Student: Which surface does the binder cover on this WG repeat-containing protein from Myxococcia?

The target sequence is: MLSWVVLWASASGCAAAPPKGWQQGGAELMIPRARWFNGDAVVDVDHDGRVLLNGKHVLNVDRAGRAYDPYDAPVALLGSDGHLVGPDDEPMGWVGAGEAILPGDDGPWVVVAPSGEVVRTNDDGDPVPFGLWVGCNQIPHTLQACTLVSHLVGIHIREMRKRRRGGVSVGVGVGVGVGFGP

The starting minibinder, of 65 residues, is: GKVTEEQFLKADDETMDWIDKNYGKKLLEEISKGNYKEAEKIIKEAAKKFNKRLKQKLEQIKEEQ

Folding the sequences together gives this model.
């Protein structure tokens, strides 16, 4: 009888641990009703934090800086200082109000202007267009929420476009694995 | 006056609905044609209108209190 209880508790520990502070939350966000147009990709954000890519539910974000997949599995926690940390406390970059930085980089890979204009850095370090947000206005913390979505979903969009060109897609695994898997 | 979360959500929804009604059809048409430069112009105007209209709605709510 006791060995069954120990086995169950051990088996329940197979999944990656949530980021530190998951229960308390991190950054204080306001989730706007917004839409990001990026070529053939249309990303919708609702106030309840649902994020759709071309009509498919791919991510949730909440007002406490938590990002999780459509099945409520933790994807990342955005700290009040902008640091983004994934399961097992894996670094996932930095996200501010209008720019995001990949892990290990010293400059932004994506920038979201208050006008809604989105720009990313290509492999040569040059800025290239990366779409336009409608609804990411000057209301406090809505720009940071949109930037978080551009960071997480934008990695997936970039990797999908590399695969269409025949390239090998090996990026930060969050955007590829969240809501886009089987 | 202060704006409650419920008042903000309503104003935000109304503003996006207005954007969809006034820009949605033209925007989808240009995207389907591959006219991404024209679509970008439409989206930029829509973003400016969104921000202006939402701000106006929120200020009206504050004044009514």
């Amino acid at each position: 009888m006791l060995s069954w209880v120990v086995l169950w508790a051990s088996a329940s520990g197979c999944a990656a641990a949530p980021p530190k502070g998951w229960q308390q939350g991190g950054a204080e966000l306001m989730i706007p009703r917004a839409r990001w147009f990026n070529g053939d990709a249309v990303v919708d954000v609702d106030h309840d934090g649902r994020v759709l890519l071309n009509g498919k539910h791919v991510l949730n974000v909440d007002r406490a800086g938590r990002a999780y997949d459509p099945y409520d599995a933790p994807v990342a926690l955005l700290g009040s200082d902008g640091h983004l940390v994934g399961p097992d406390d894996e670094p996932m970059g930095w996200v501010g109000a209008g720019e995001a930085i990949l892990p290990g980089d010293d400059g932004p890979w994506v920038v979201v202007a208050p006008s809604g204009e989105v720009v990313r850095t290509n492999d040569d370090g040059d800025p290239v267009p990366f779409g336009l947000w409608v609804g990411c206005n000057q209301i406090p913390h809505t720009l940071q929420a949109c930037t978080l979505v551009s960071h997480l979903v934008g990695i997936h969009i970039r990797e999908m476009r590399k695969r269409r060109r025949g390239g090998v897609s090996v990026g930060v695994g969050v955007g590829v694995g969240v809501g886009f898997g089987p | 006056g202060k704006v409650t979360e419920e008042q903000f959500l309503k104003a935000d929804d109304e503003t996006m609905d207005w954007i969809d009604k006034n820009y949605g059809k033209k925007l989808l048409e240009e995207i389907s044609k591959g006219n991404y430069k024209e679509a970008e112009k439409i989206i930029k105007e829509a973003a400016k209108k969104f921000n202006k209209r939402l701000k106006q709605k929120l200020e009206q709510i504050k004044e009514e209190q």

Tutor: Two binder helices lie across a patch made mostly of strands and loops. There the target offers nonpolar side chains, including M30, F37, L132 and V134, alongside H47 and the positively charged R33, R35 and R63. All structures and outcomes here come from computer prediction, and none is measured. Each round edits the best design so far, called the reference.

Student: The first round is L27F, where the binder's leucine has no consistent contact with the target. What happens?

Tutor: The edit is predicted to be advantageous and enters the reference. F27 rests against target F37 and V42, so the larger ring probably reaches a nonpolar patch that leucine falls short of.

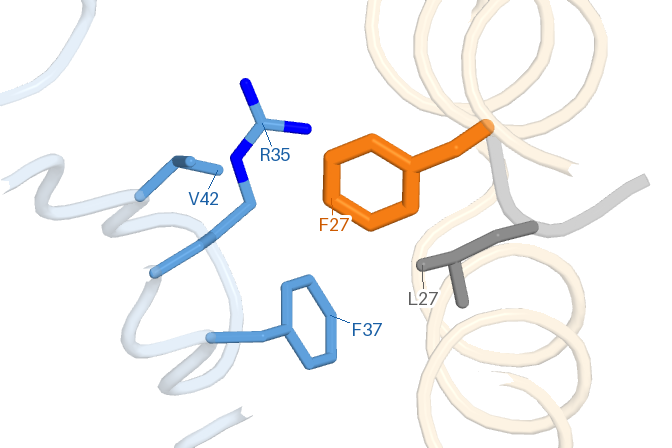
L27F is shown with the old side chain in gray, the new one in orange, and target R35, F37 and V42 in blue. Each close-up shows one of several predicted models, with close polar atoms joined by dashes; the discussion ignores those that don't recur across predictions.

Student: Binder L9 touches target M30 and H47. What does L9S do?

Tutor: It is predicted to weaken binding, so leucine stays. Serine only grazes H47, and binder Y36 and A39 lose contacts elsewhere. A new hydrogen bond from binder D13 to H47 apparently cannot replace the lost nonpolar contact.

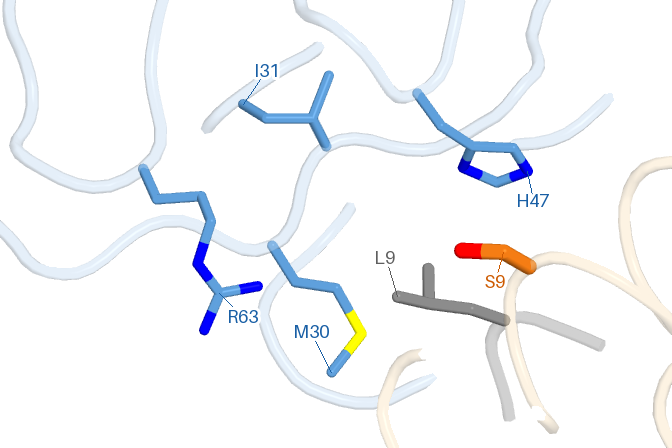
L9S is shown with target M30, I31, H47 and R63.

Student: What about E40K, at a glutamate lying against target F37?

Tutor: That gives a large predicted loss and is dropped. Lysine finds no stable partner, and binder F27, I31 and Y36 lose contact with target V42, F37 and G39, respectively. Reversing the charge may unsettle this whole end of the interface.

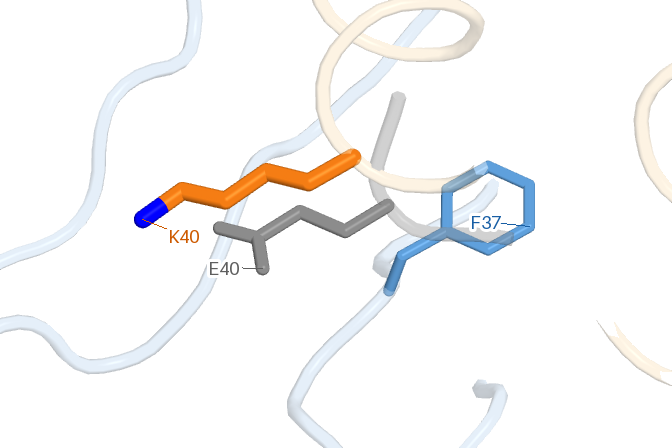
E40K is shown with target F37.

Student: How does L9T fare, replacing the leucine that meets target M30 and H47?

Tutor: Predicted affinity is lower, and the reference stands. Threonine touches H47 but not M30. The binder also shifts, meeting target F180 while F27 and I31 lose contacts with target V42 and F37. As with serine, a smaller, polar side chain seems a poor substitute.

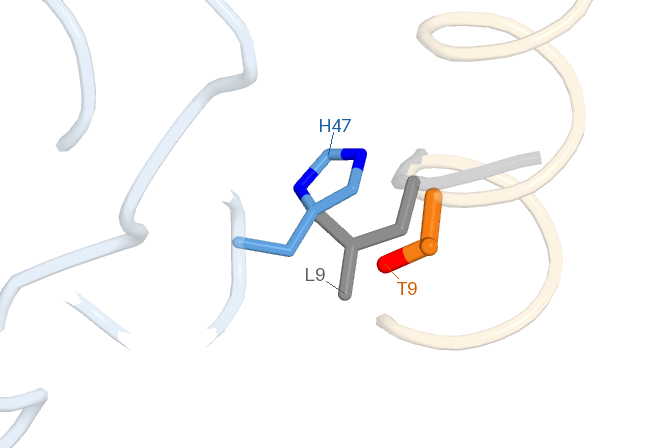
L9T is shown with target H47, the old binder overlaid on the new pose.

Student: Binder D17 forms a salt bridge with target R33. What follows from D17Y?

Tutor: The design is less likely to bind, by the model, so D17 remains. Tyrosine makes no lasting contact, and binder D20 also loses its salt bridge to R33. The bulky ring probably disrupts the polar contacts around that arginine.

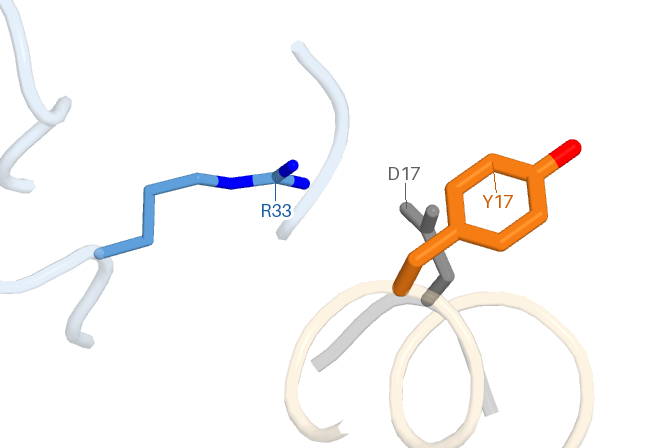
D17Y is shown with target R33.

Student: And E40Q, at the glutamate beside target F37?

Tutor: It is predicted to be damaging and is set aside. Glutamine does not hold against F37, and binder I31 and Y36 lose contacts again. A neutral residue costs less than lysine does, suggesting that negative charge matters, although no salt bridge explains why.

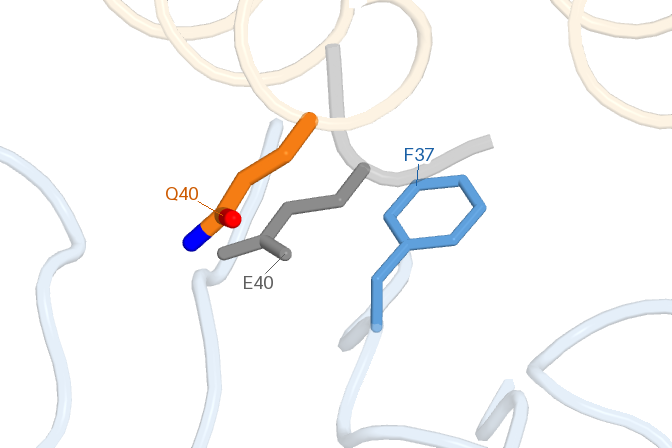
E40Q is shown with target F37.

Student: Binder M16 nestles against target R33, A34 and V134. What does M16R bring?

Tutor: A large predicted loss, so it is discarded. The model can no longer place the binder reliably. Plausibly, a positive charge is unwelcome next to R33 and the nonpolar V134.

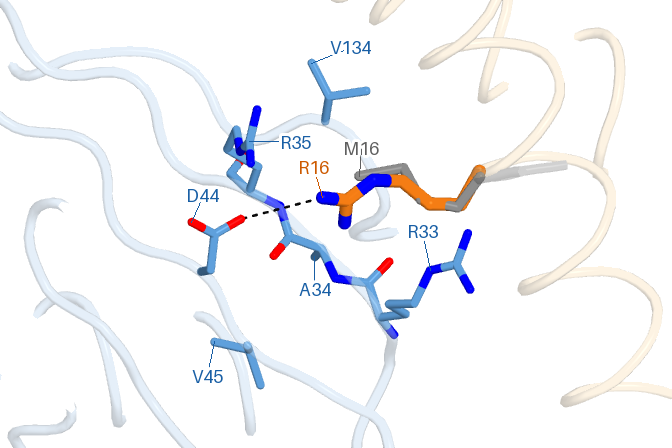
M16R is shown with target R33, A34, R35, D44, V45 and V134.

Student: What about M16V, at that same methionine against target R33, A34 and V134?

Tutor: Predicted affinity is far lower, and the reference is unchanged. Again there is no trustworthy placement from which to read contacts. Valine is nonpolar, but it may be too short to fill the site, and its branching suits helices less well.

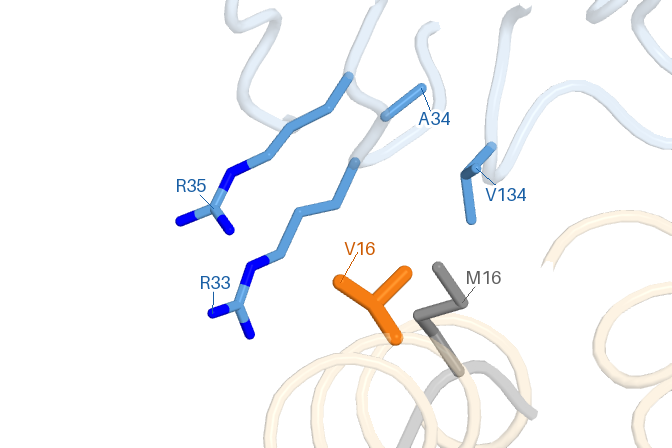
M16V is shown with target R33, A34, R35 and V134.

Student: Binder E5 touches target M30 and forms a salt bridge with R63. How does E5Q turn out?

Tutor: It is predicted to weaken binding and is not kept. Glutamine retains M30 but loses the salt bridge, while binder L9 and Y36 lose contacts too. Removing a negative charge near R63 is a likely cause.

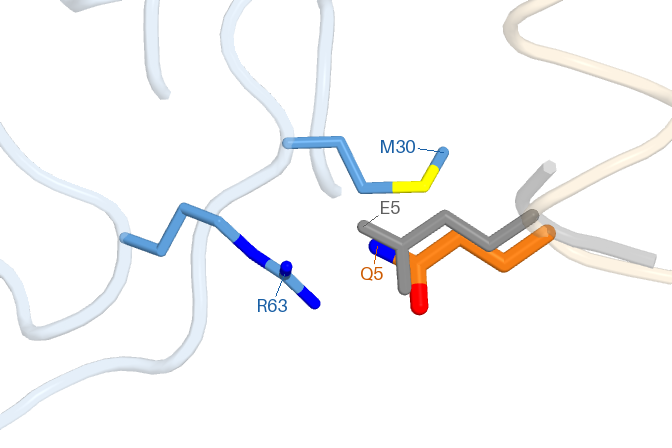
E5Q is shown with target M30 and R63.

Student: What does D17T do to the aspartate paired with target R33?

Tutor: The edit is predicted to be tolerated, with no clear change, so the reference keeps D17. Threonine hydrogen-bonds to R33, and binder Y36 gains contact with target F37. Given the tyrosine result, a small polar partner for R33 seems sufficient, charged or not.

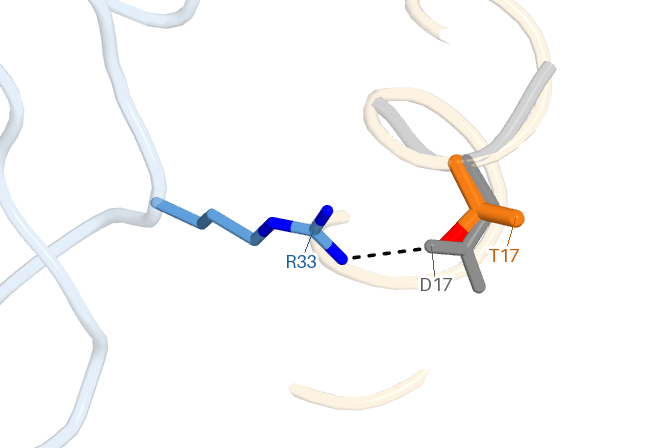
D17T is shown with target R33.

Student: This round has M16W, replacing the methionine on target R33, A34 and V134. What is the outcome?

Tutor: A large predicted gain, and W16 is carried forward. Tryptophan keeps those contacts, adds target R35 and hydrogen-bonds to the R33 backbone. Binder D12 and D13 gain hydrogen bonds to target H47, though L9 leaves target M30. The broad ring probably fills space that valine cannot, and supplies a hydrogen bond donor without arginine's charge.

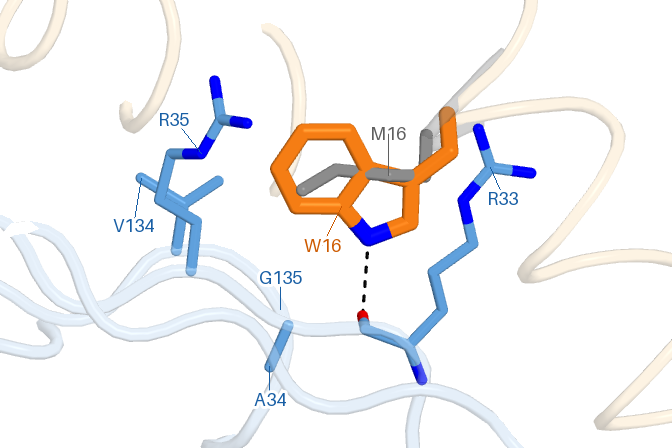
M16W is shown with target R33, A34, R35, V134 and G135.

Student: Binder F8 now sits against target M30 and T142. What about F8L?

Tutor: Predicted affinity is about the same, and F8 stays. Leucine keeps M30 and touches target I139 instead of T142, suggesting that either nonpolar side chain can serve.

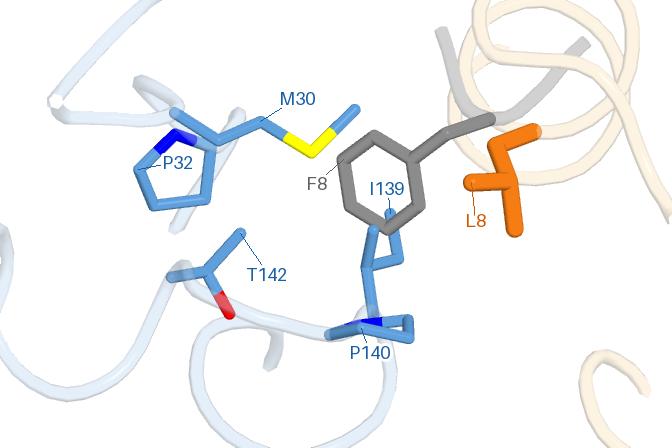
F8L is shown with target M30, P32, I139, P140 and T142.

Student: Binder D12 hydrogen-bonds to the target's R33 backbone and to H47, which it also leans on. How does D12Q fare?

Tutor: It is predicted to strengthen binding and joins the reference. Glutamine gives up H47, touches target P32 and hydrogen-bonds to the backbones of both R33 and G135. Its extra length apparently lets it bridge two target loops. That may outweigh the loss of binder L9's contact with H47, W16's hydrogen bond and D20's salt bridge to R33.

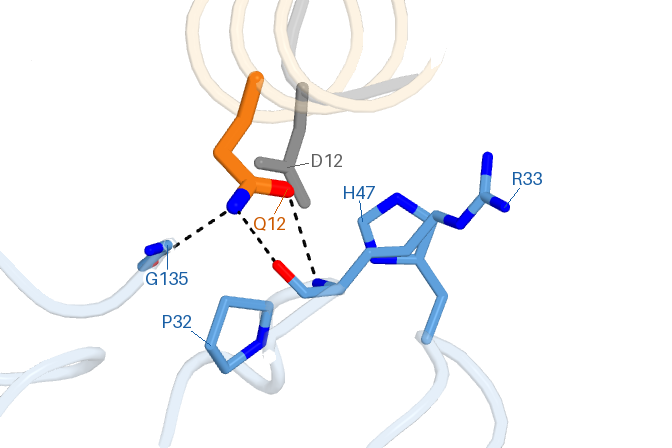
D12Q is shown with target P32, R33, H47 and G135.

Student: What happens with E5D, at the glutamate that meets target M30 and pairs with R63?

Tutor: Predicted binding is essentially unchanged, so E5 is retained. Aspartate keeps M30 but lacks the salt bridge. Since glutamine fares worse, albeit in an earlier reference, negative charge near R63 may matter more than direct pairing.

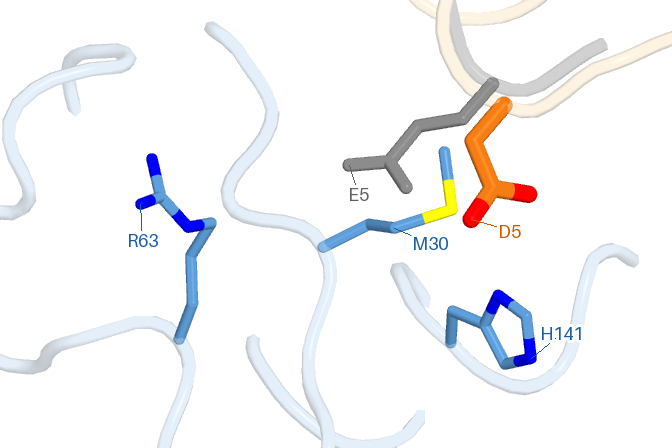
E5D is shown with target M30, R63 and H141.

Student: Binder I43 contacts target R35, F37 and V134. What does I43F do?

Tutor: The design is more likely to bind, by the model, and becomes the reference. Phenylalanine keeps those partners and adds target L132, which binder K44 and A47 release. The contacts of L9, W16 and D20 lost with D12Q return. The larger ring probably seats the binder better on the strands.

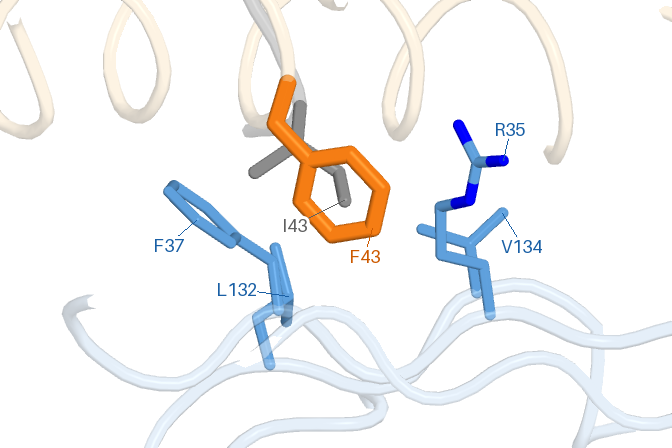
I43F is shown with target R35, F37, L132 and V134.

Student: Which design is best overall?

Tutor: It is L27F+M16W+D12Q+I43F, a large predicted gain over the start, with a confidently modelled interface.

Its sequence is: GKVTEEQFLKAQDETWDWIDKNYGKKFLEEISKGNYKEAEKIFKEAAKKFNKRLKQKLEQIKEEQ

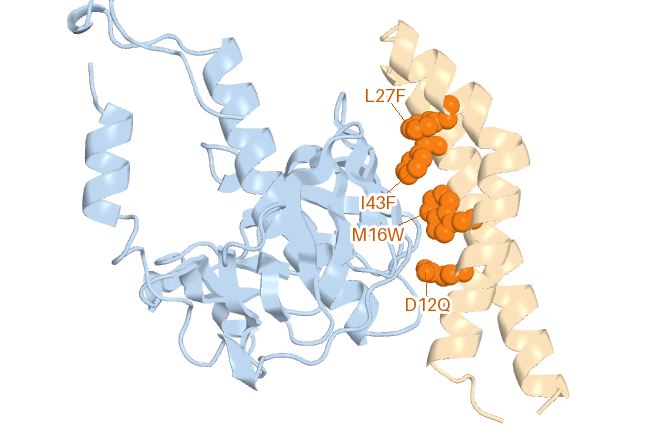
The final complex is shown with the target in pale blue, the binder in pale orange and the side chains of L27F+M16W+D12Q+I43F as orange spheres.

Student: So what does this target want from a binder?

Tutor: The predictions favor large aromatic side chains over its strands. Binder W16 gives the largest predicted gain, against target R33, A34, R35 and V134. Binder F27 and F43 share target F37 and extend the coverage to V42 and L132. Near target M30, binder position 8 accepts phenylalanine or leucine, while position 9 prefers leucine to serine or threonine.

Around that core, they favor well-placed polar groups on the binder: glutamine at 12 to reach the backbone of two target loops, aspartate or threonine at 17 for target R33, an acidic residue at 5 near target R63, and glutamate at 40 beside target F37. They argue against arginine or valine at 16, tyrosine at 17, glutamine at 5 or 40 and, more strongly than glutamine, lysine at 40.